The target is elongation factor 1-beta from Methanococcus maripaludis.

Target sequence: MATVIAKVKVMPTSPEVDKESLKATLKELVENNDAKCRGVSDEPLAFGLYTVFVMVEMEEKEGGMDPIEEAMNALENVESAEVVELSLV

Starting minibinder sequence: SDFEIAREIIDLMFEIADQYGLPEEVKEKIEEVKEKLFENSETLEKIRDALITTLEALRMFKFQKKPSKAYAIKFLLDVIEFLKEVVDENQ

Backbone model:
């Protein structure tokens, strides 16, 4: 049984969304969905715009990251959440 | 081309101004930046990286759809000031 490491790119609905609050919410979401949050970082672009990256560790299983990705996309302050890297360890 | 990047920047700034119903003063400032950007191709080449970053930011801002009108004003004024400074520093 392999460990899956996923990098999720998260875009807030607005630059006005508090980045530290969003990061905390995403960490809790991952941990409440049978996975470990290996880290949450933000990446500034310019003019106050930013994205958030969430590193997710979980056991390989049917459905993979789909439940977490769906849960993230359902959050009020998330415009989009998308797995951008996926690897087996 | 660098002129095509500058044109898209200006087009997006006007589109955002229209989308949020921003004051005419903001549109006048966009026209001033437009004139500065289109004056000199050598200047555009020198500031190409700044133009690319600005274009990415404008595209992301337009995608997000939920920023407030007050933030859109601040954002466009910040972009305007940045572009004026970058052009002035490289002419």
């Amino acid at each position: 049984m392999a460990t899956v490491i996923a990098k999720v790119k998260v875009m807030p609905t607005s630059p006005e969304v508090d980045k530290e609050s969003l990061k905390a919410t995403l960490k809790e979401l991952v941990e409440n969905n049978d996975a470990k949050c290996r880290g949450v970082s933000d990446e500034p672009l310019a003019f106050g715009l930013y994205t958030v990256f969430v590193m997710v560790e979980m056991e390989e299983k049917e459905g993979g990251m789909d439940p977490i990705e769906e849960a993230m996309n359902a959050l009020e302050n998330v415009e989009s959440a998308e797995v951008v890297e996926l690897s087996l360890v | 081309s660098d002129f095509e990047i500058a044109r898209e920047i200006i087009d997006l700034m006007f589109e955002i101004a229209d989308q949020y119903g921003l004051p005419e003063e903001v549109k006048e400032k966009i026209e001033e930046v437009k004139e500065k950007l289109f004056e000199n191709s050598e200047t555009l080449e020198k500031i190409r990286d700044a133009l690319i970053t600005t274009l990415e930011a404008l595209r992301m801002f337009k995608f997000q759809k939920k920023p407030s009108k007050a933030y859109a004003i601040k954002f466009l004024l910040d972009v305007i000031e940045f572009l004026k400074e970058v052009v002035d520093e490289n002419q």

All structures and binding outcomes here are computed predictions rather than measurements.

Problem 1. Briefly: what does K65R do to predicted binding?

Solution. It impairs it. Both lysine and arginine at this binder loop position only graze target Thr13 and Glu79. Elsewhere, binder Met60 gains target Tyr50 while binder Phe61 loses target Pro15, which may explain the decline. The starting design remains the parent sequence.

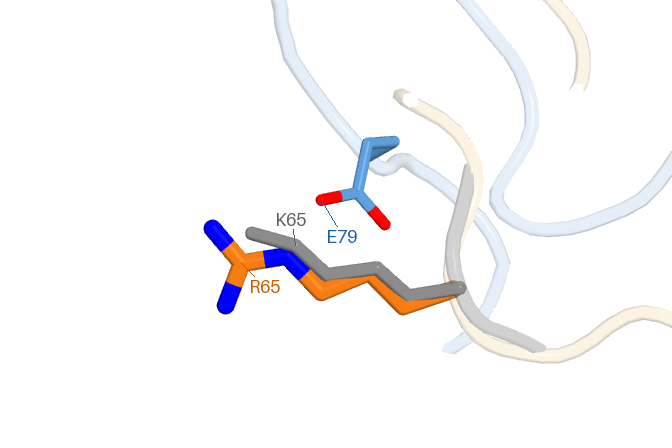
K65R near target Glu79, with the old side chain gray, the new one orange and target residues blue. The close-ups each come from a single predicted structure, whose polar contacts are dashed; only those that persist from model to model count as bonds in the text.

Problem 2. Determine whether predicted binding rises after Q64M with K65R.

Solution. Yes, it rises. In the binder loop, Met64 trades glutamine's hydrogen bond to the target Pro12 backbone and its Met11 contact for packing along Pro12 through Pro15. Binder Arg65 now forms a salt bridge and a backbone hydrogen bond with target Glu79. Since K65R alone hurts, methionine probably helps seat the loop. Both edits enter the parent sequence.

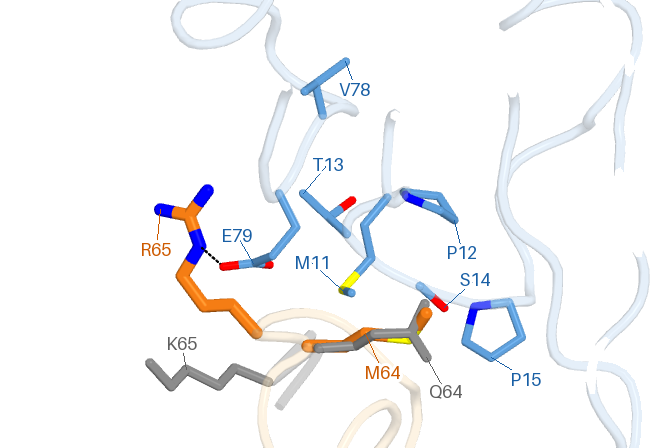
Q64M and K65R with target Met11 through Pro15, Val78 and Glu79.

Problem 3. True or false: relative to the parent sequence, M64K is predicted to favor binding.

Solution. False; it is predicted to disfavor binding strongly. No reliable complex emerges. Methionine lies against target Pro12 through Pro15, where partly burying a charge is probably costly.

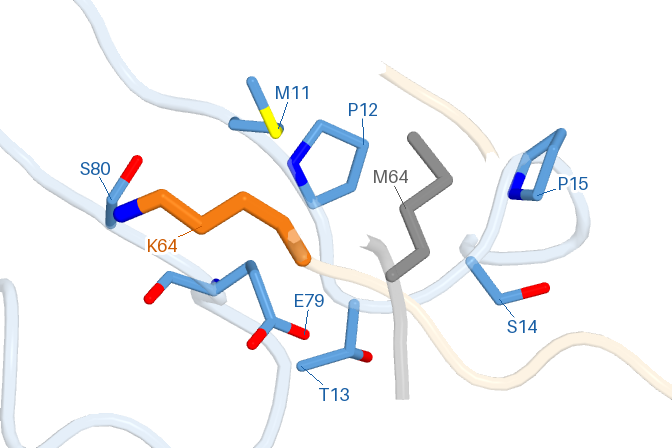
M64K overlaid on the parent pose, near target Met11 through Pro15.

Problem 4. Categorise F75S: expected to be affinity-enhancing, affinity-reducing or affinity-neutral?

Solution. Sharply affinity-reducing, by prediction. Phe75 in binder helix 4 rests against target Phe47 and Leu49. Small, polar serine presumably cannot cover this hydrophobic patch, and the variant has no dependable placement.

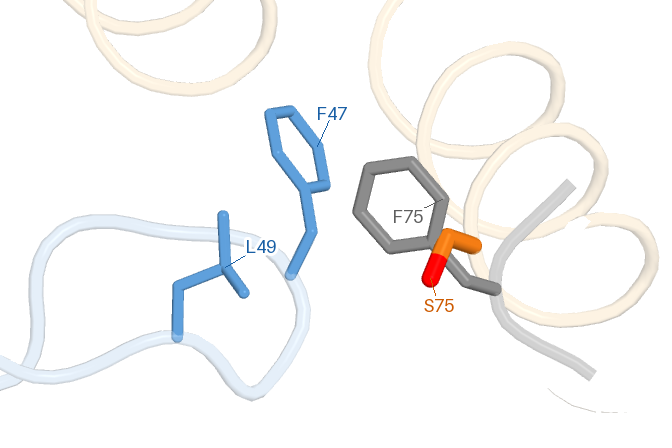
F75S beside target Phe47 and Leu49.

Problem 5. Briefly: how do F61H and Y71P together affect modelled binding?

Solution. They impair it severely, leaving the pose uncertain. In the parent sequence, Phe61 of helix 3 touches target Pro15 and Leu49, while Tyr71 of helix 4 contacts target Pro15 and Glu16 and hydrogen-bonds to the Phe47 backbone. Histidine is more polar and proline can disrupt a helix, so either could be responsible.

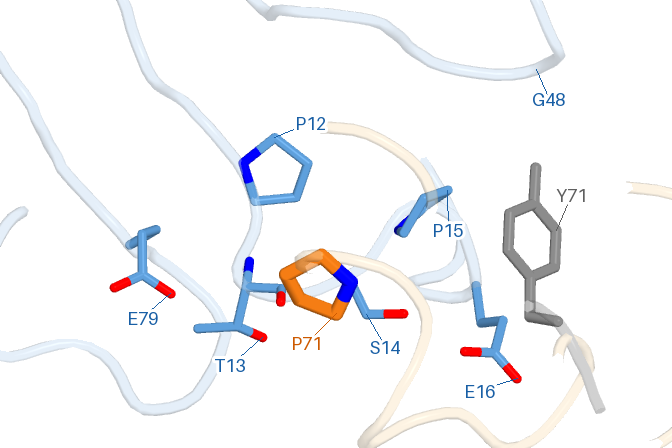
Y71P overlaid on the parent pose, near target Pro15, Glu16 and Gly48.

Problem 6. Determine whether computed binding rises after V79L.

Solution. No, it falls steeply. Either side chain reaches target Phe47 from helix 4, but with leucine, binder Met60 loses target Thr51 and binder Phe61 loses target Leu49. The extra bulk may shift helix 3 against the target.

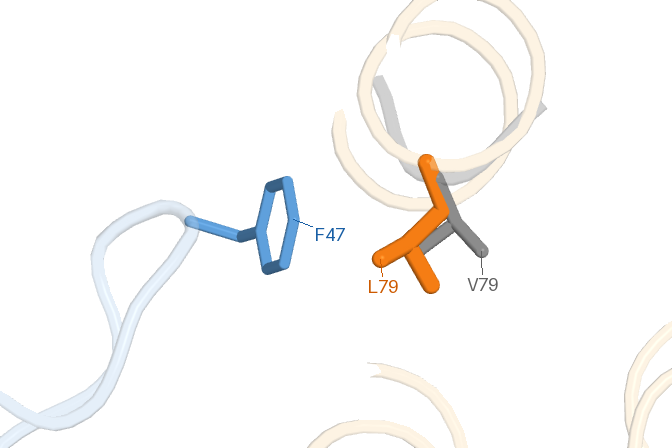
V79L beside target Phe47.

Problem 7. True or false: M64D with R65N is expected to favor binding over the parent sequence.

Solution. False; predicted binding is far worse, with no trustworthy pose. Aspartate puts a charge where methionine packs along target Pro12 through Pro15, and asparagine cannot keep the salt bridge to target Glu79. Both may contribute.

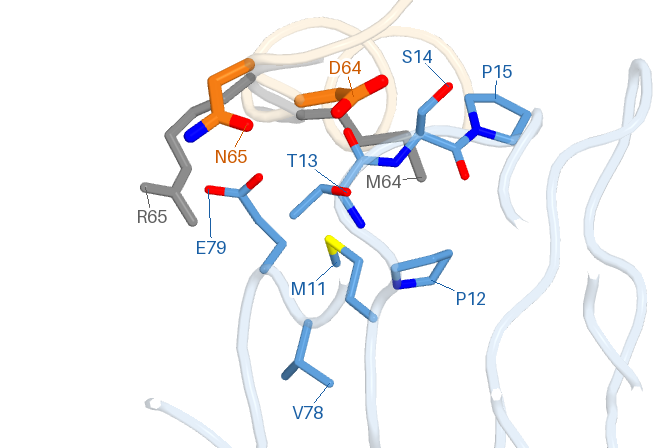
M64D and R65N overlaid on the parent pose, near target Met11 through Pro15 and Glu79.

Problem 8. Categorise K66R: does it enhance, reduce or preserve predicted affinity?

Solution. It roughly preserves it. Both loop residues pack against target Thr13 and hydrogen-bond to the backbones of Thr13 and Glu76. Arginine adds a salt bridge to target Glu76, perhaps too exposed to water to matter. The parent sequence keeps Lys66.

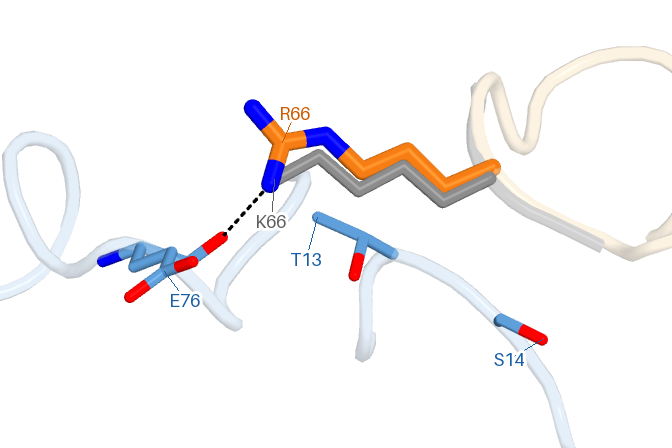
K66R with target Thr13, Ser14 and Glu76.

Problem 9. Briefly: what does F61M with K66R do to predicted binding?

Solution. It impairs it. Binder Met61 only brushes target Leu49, where phenylalanine packs against both Leu49 and Pro15. Binder Arg66 touches target Thr13 without the earlier hydrogen bonds, and binder Arg65 loses some contact with target Glu79. Because K66R alone is neutral, losing the ring is the likelier cause.

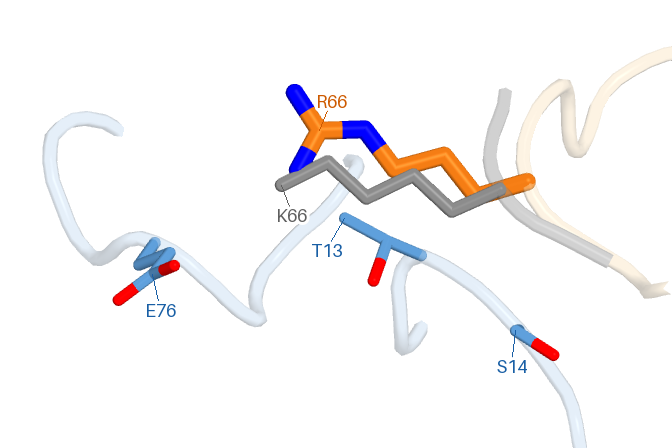
The K66R edit of this pair, with target Thr13, Ser14 and Glu76.

Problem 10. Determine whether modelled binding rises after M64F with Y71F.

Solution. No, it falls. Binder Phe64 adds target Met11, while binder Phe71 gains target Leu49 but lacks the hydroxyl to bond with the Phe47 backbone. Binder Phe61, Arg65 and Pro67 each lose a contact, with target Pro15, Glu79 and Ser14 respectively. Loop crowding or the missing hydroxyl could be the cause.

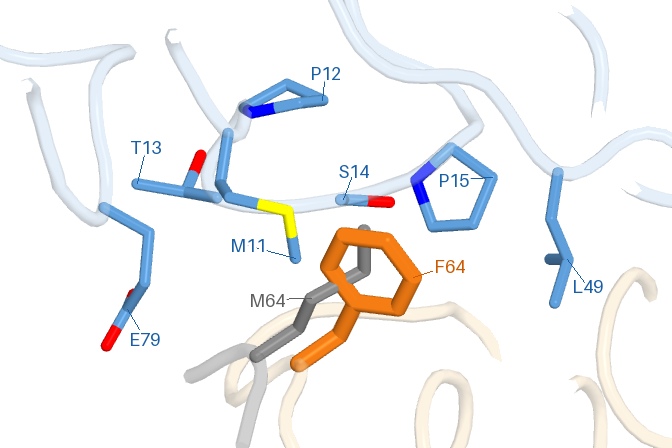
M64F with target Met11 through Pro15, Leu49 and Glu79.

Problem 11. True or false: relative to the parent sequence, F61K with P67D is predicted to favor binding.

Solution. False; it is predicted to disfavor binding greatly, and no convincing complex forms. Charges replace binder Phe61, which covers target Pro15 and Leu49, and the binder loop's Pro67, which meets target Ser14 and Pro15. Nonpolar packing, loop rigidity or both may suffer.

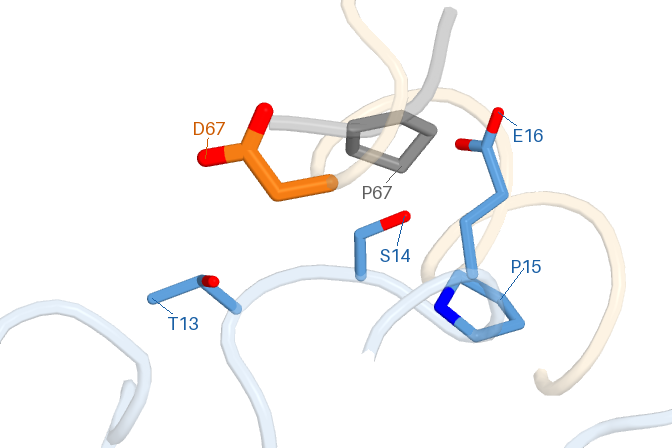
P67D overlaid on the parent pose, near target Thr13 through Glu16.

Problem 12. Categorise K66Y: expected to be affinity-enhancing, affinity-reducing or affinity-neutral?

Solution. Affinity-reducing in the model. Tyrosine retains the packing and backbone hydrogen bond with target Thr13 but loses lysine's bond to the target Glu76 backbone. That loss need not be the cause; a bulky ring may simply suit this loop poorly.

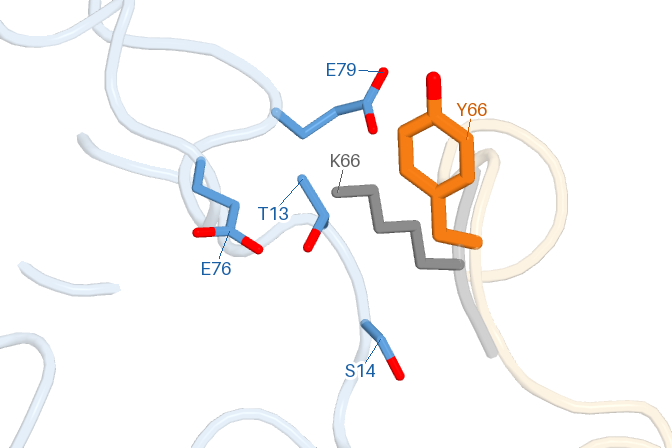
K66Y with target Thr13, Ser14, Glu76 and Glu79.

Problem 13. Briefly: how do F63S and M64F together affect computed binding?

Solution. They impair it greatly. In binder helix 3, Ser63 hardly reaches target Met11 and Glu79, both of which phenylalanine packs against. Binder Phe64 adds target Met11, and the same three neighboring contacts vanish as in round 10. The steeper drop suggests that shortening residue 63 is costly, though neither edit is tested alone.

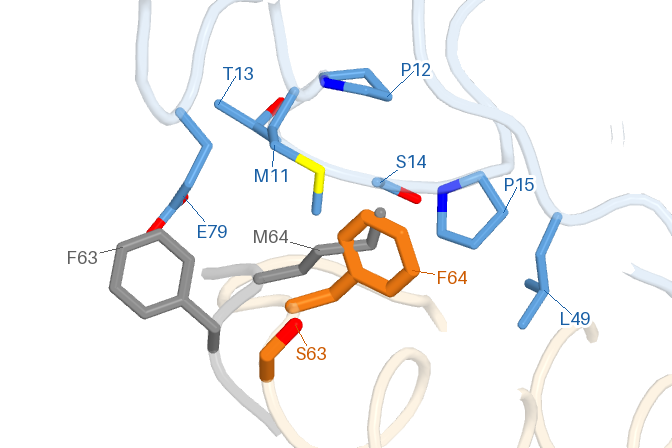
F63S and M64F with target Met11 through Pro15, Leu49 and Glu79.

Problem 14. Determine whether predicted binding rises after K66A with L77N.

Solution. Yes, it rises. Binder Ala66 gives up the bond to target Glu76 but keeps its packing and backbone bond with Thr13. Binder Arg65 gains packing against target Thr13 and a hydrogen bond to the Val78 backbone. Position 77 in binder helix 4 has no consistent target contact before or after. Alanine may give the arginine room, but an indirect effect of L77N is also possible. Both edits join the parent sequence.

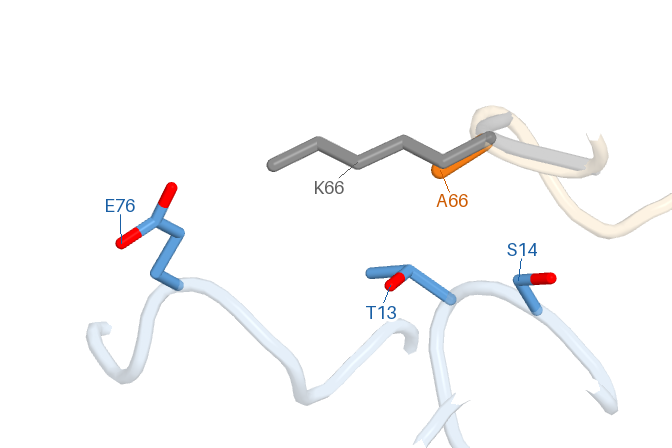
K66A with target Thr13, Ser14 and Glu76.

Problem 15. True or false: F63K is expected to favor binding over the parent sequence.

Solution. True. Binder Lys63 keeps phenylalanine's contact with target Met11, plausibly through its long hydrocarbon stem, and drops the one with Glu79. Its charge may suit that acidic neighbor, but no salt bridge appears, so the contacts leave the gain unexplained. F63K is carried forward.

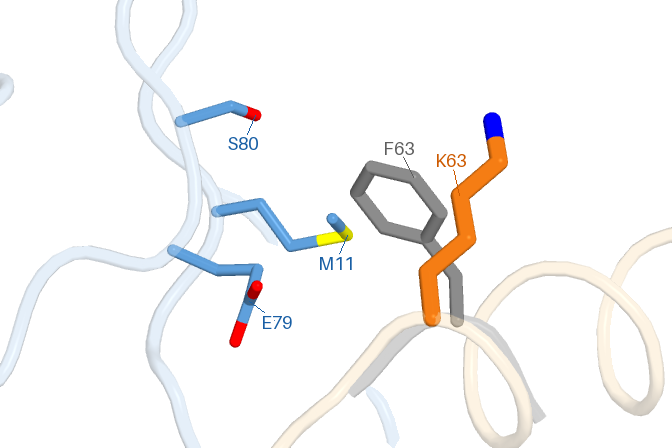
F63K with target Met11, Glu79 and Ser80.

Problem 16. Categorise Y71N: does it enhance, reduce or preserve predicted affinity?

Solution. It reduces it. Binder Asn71 touches and hydrogen-bonds to target Glu16 but loses tyrosine's contacts with Pro15 and the Phe47 backbone. The binder loop also sheds contacts with target Pro12, Thr13 and Glu16. New packing elsewhere against target Phe47 and Leu49 apparently cannot replace tyrosine's reach, and Tyr71 stays.

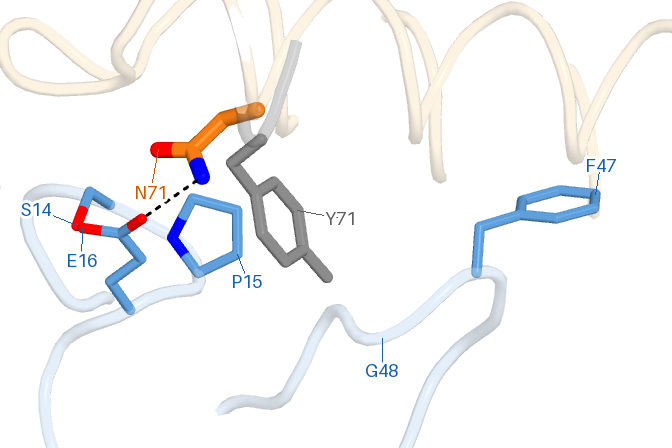
Y71N with target Pro15, Glu16 and Phe47.

The best design comes from round 15. It carries F63K, Q64M, K65R, K66A and L77N, has a confidently modelled interface, and is predicted to bind far better than the start.

Final sequence: SDFEIAREIIDLMFEIADQYGLPEEVKEKIEEVKEKLFENSETLEKIRDALITTLEALRMFKKMRAPSKAYAIKFLNDVIEFLKEVVDENQ

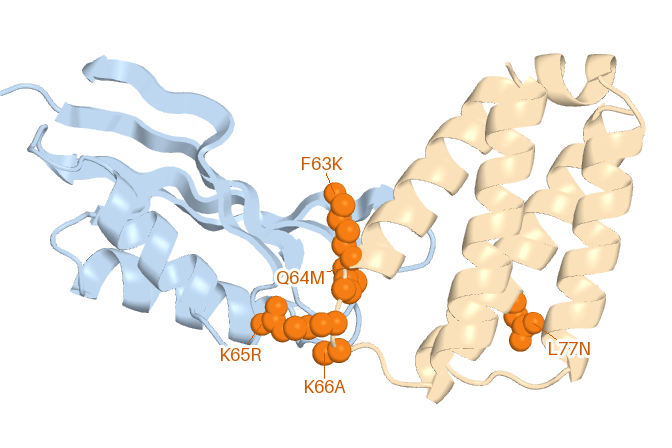
The final complex, with the target pale blue, the binder pale orange and side chains that differ from the start as orange spheres.

The predictions favor a binder that covers two target surfaces. The hydrophobic patch of target Leu45, Phe47 and Leu49 takes mostly nonpolar partners: binder Ala57, Met60, Phe61, Phe75, Val79 and Phe82. Phenylalanine is preferred at 61 and 75, and valine over leucine at 79.

The second surface, target Met11 through Glu16 with nearby Glu79, favors a binder with a long side chain such as lysine at 63, flexible nonpolar Met64 paired with Arg65, and probably a small residue at 66, where the backbone supplies the hydrogen bond. Binder Tyr71 links the two surfaces through its ring and hydroxyl.

In the binder, the predictions argue against charge at 64, tyrosine at 66, and small polar replacements for the rings at 71 and 75.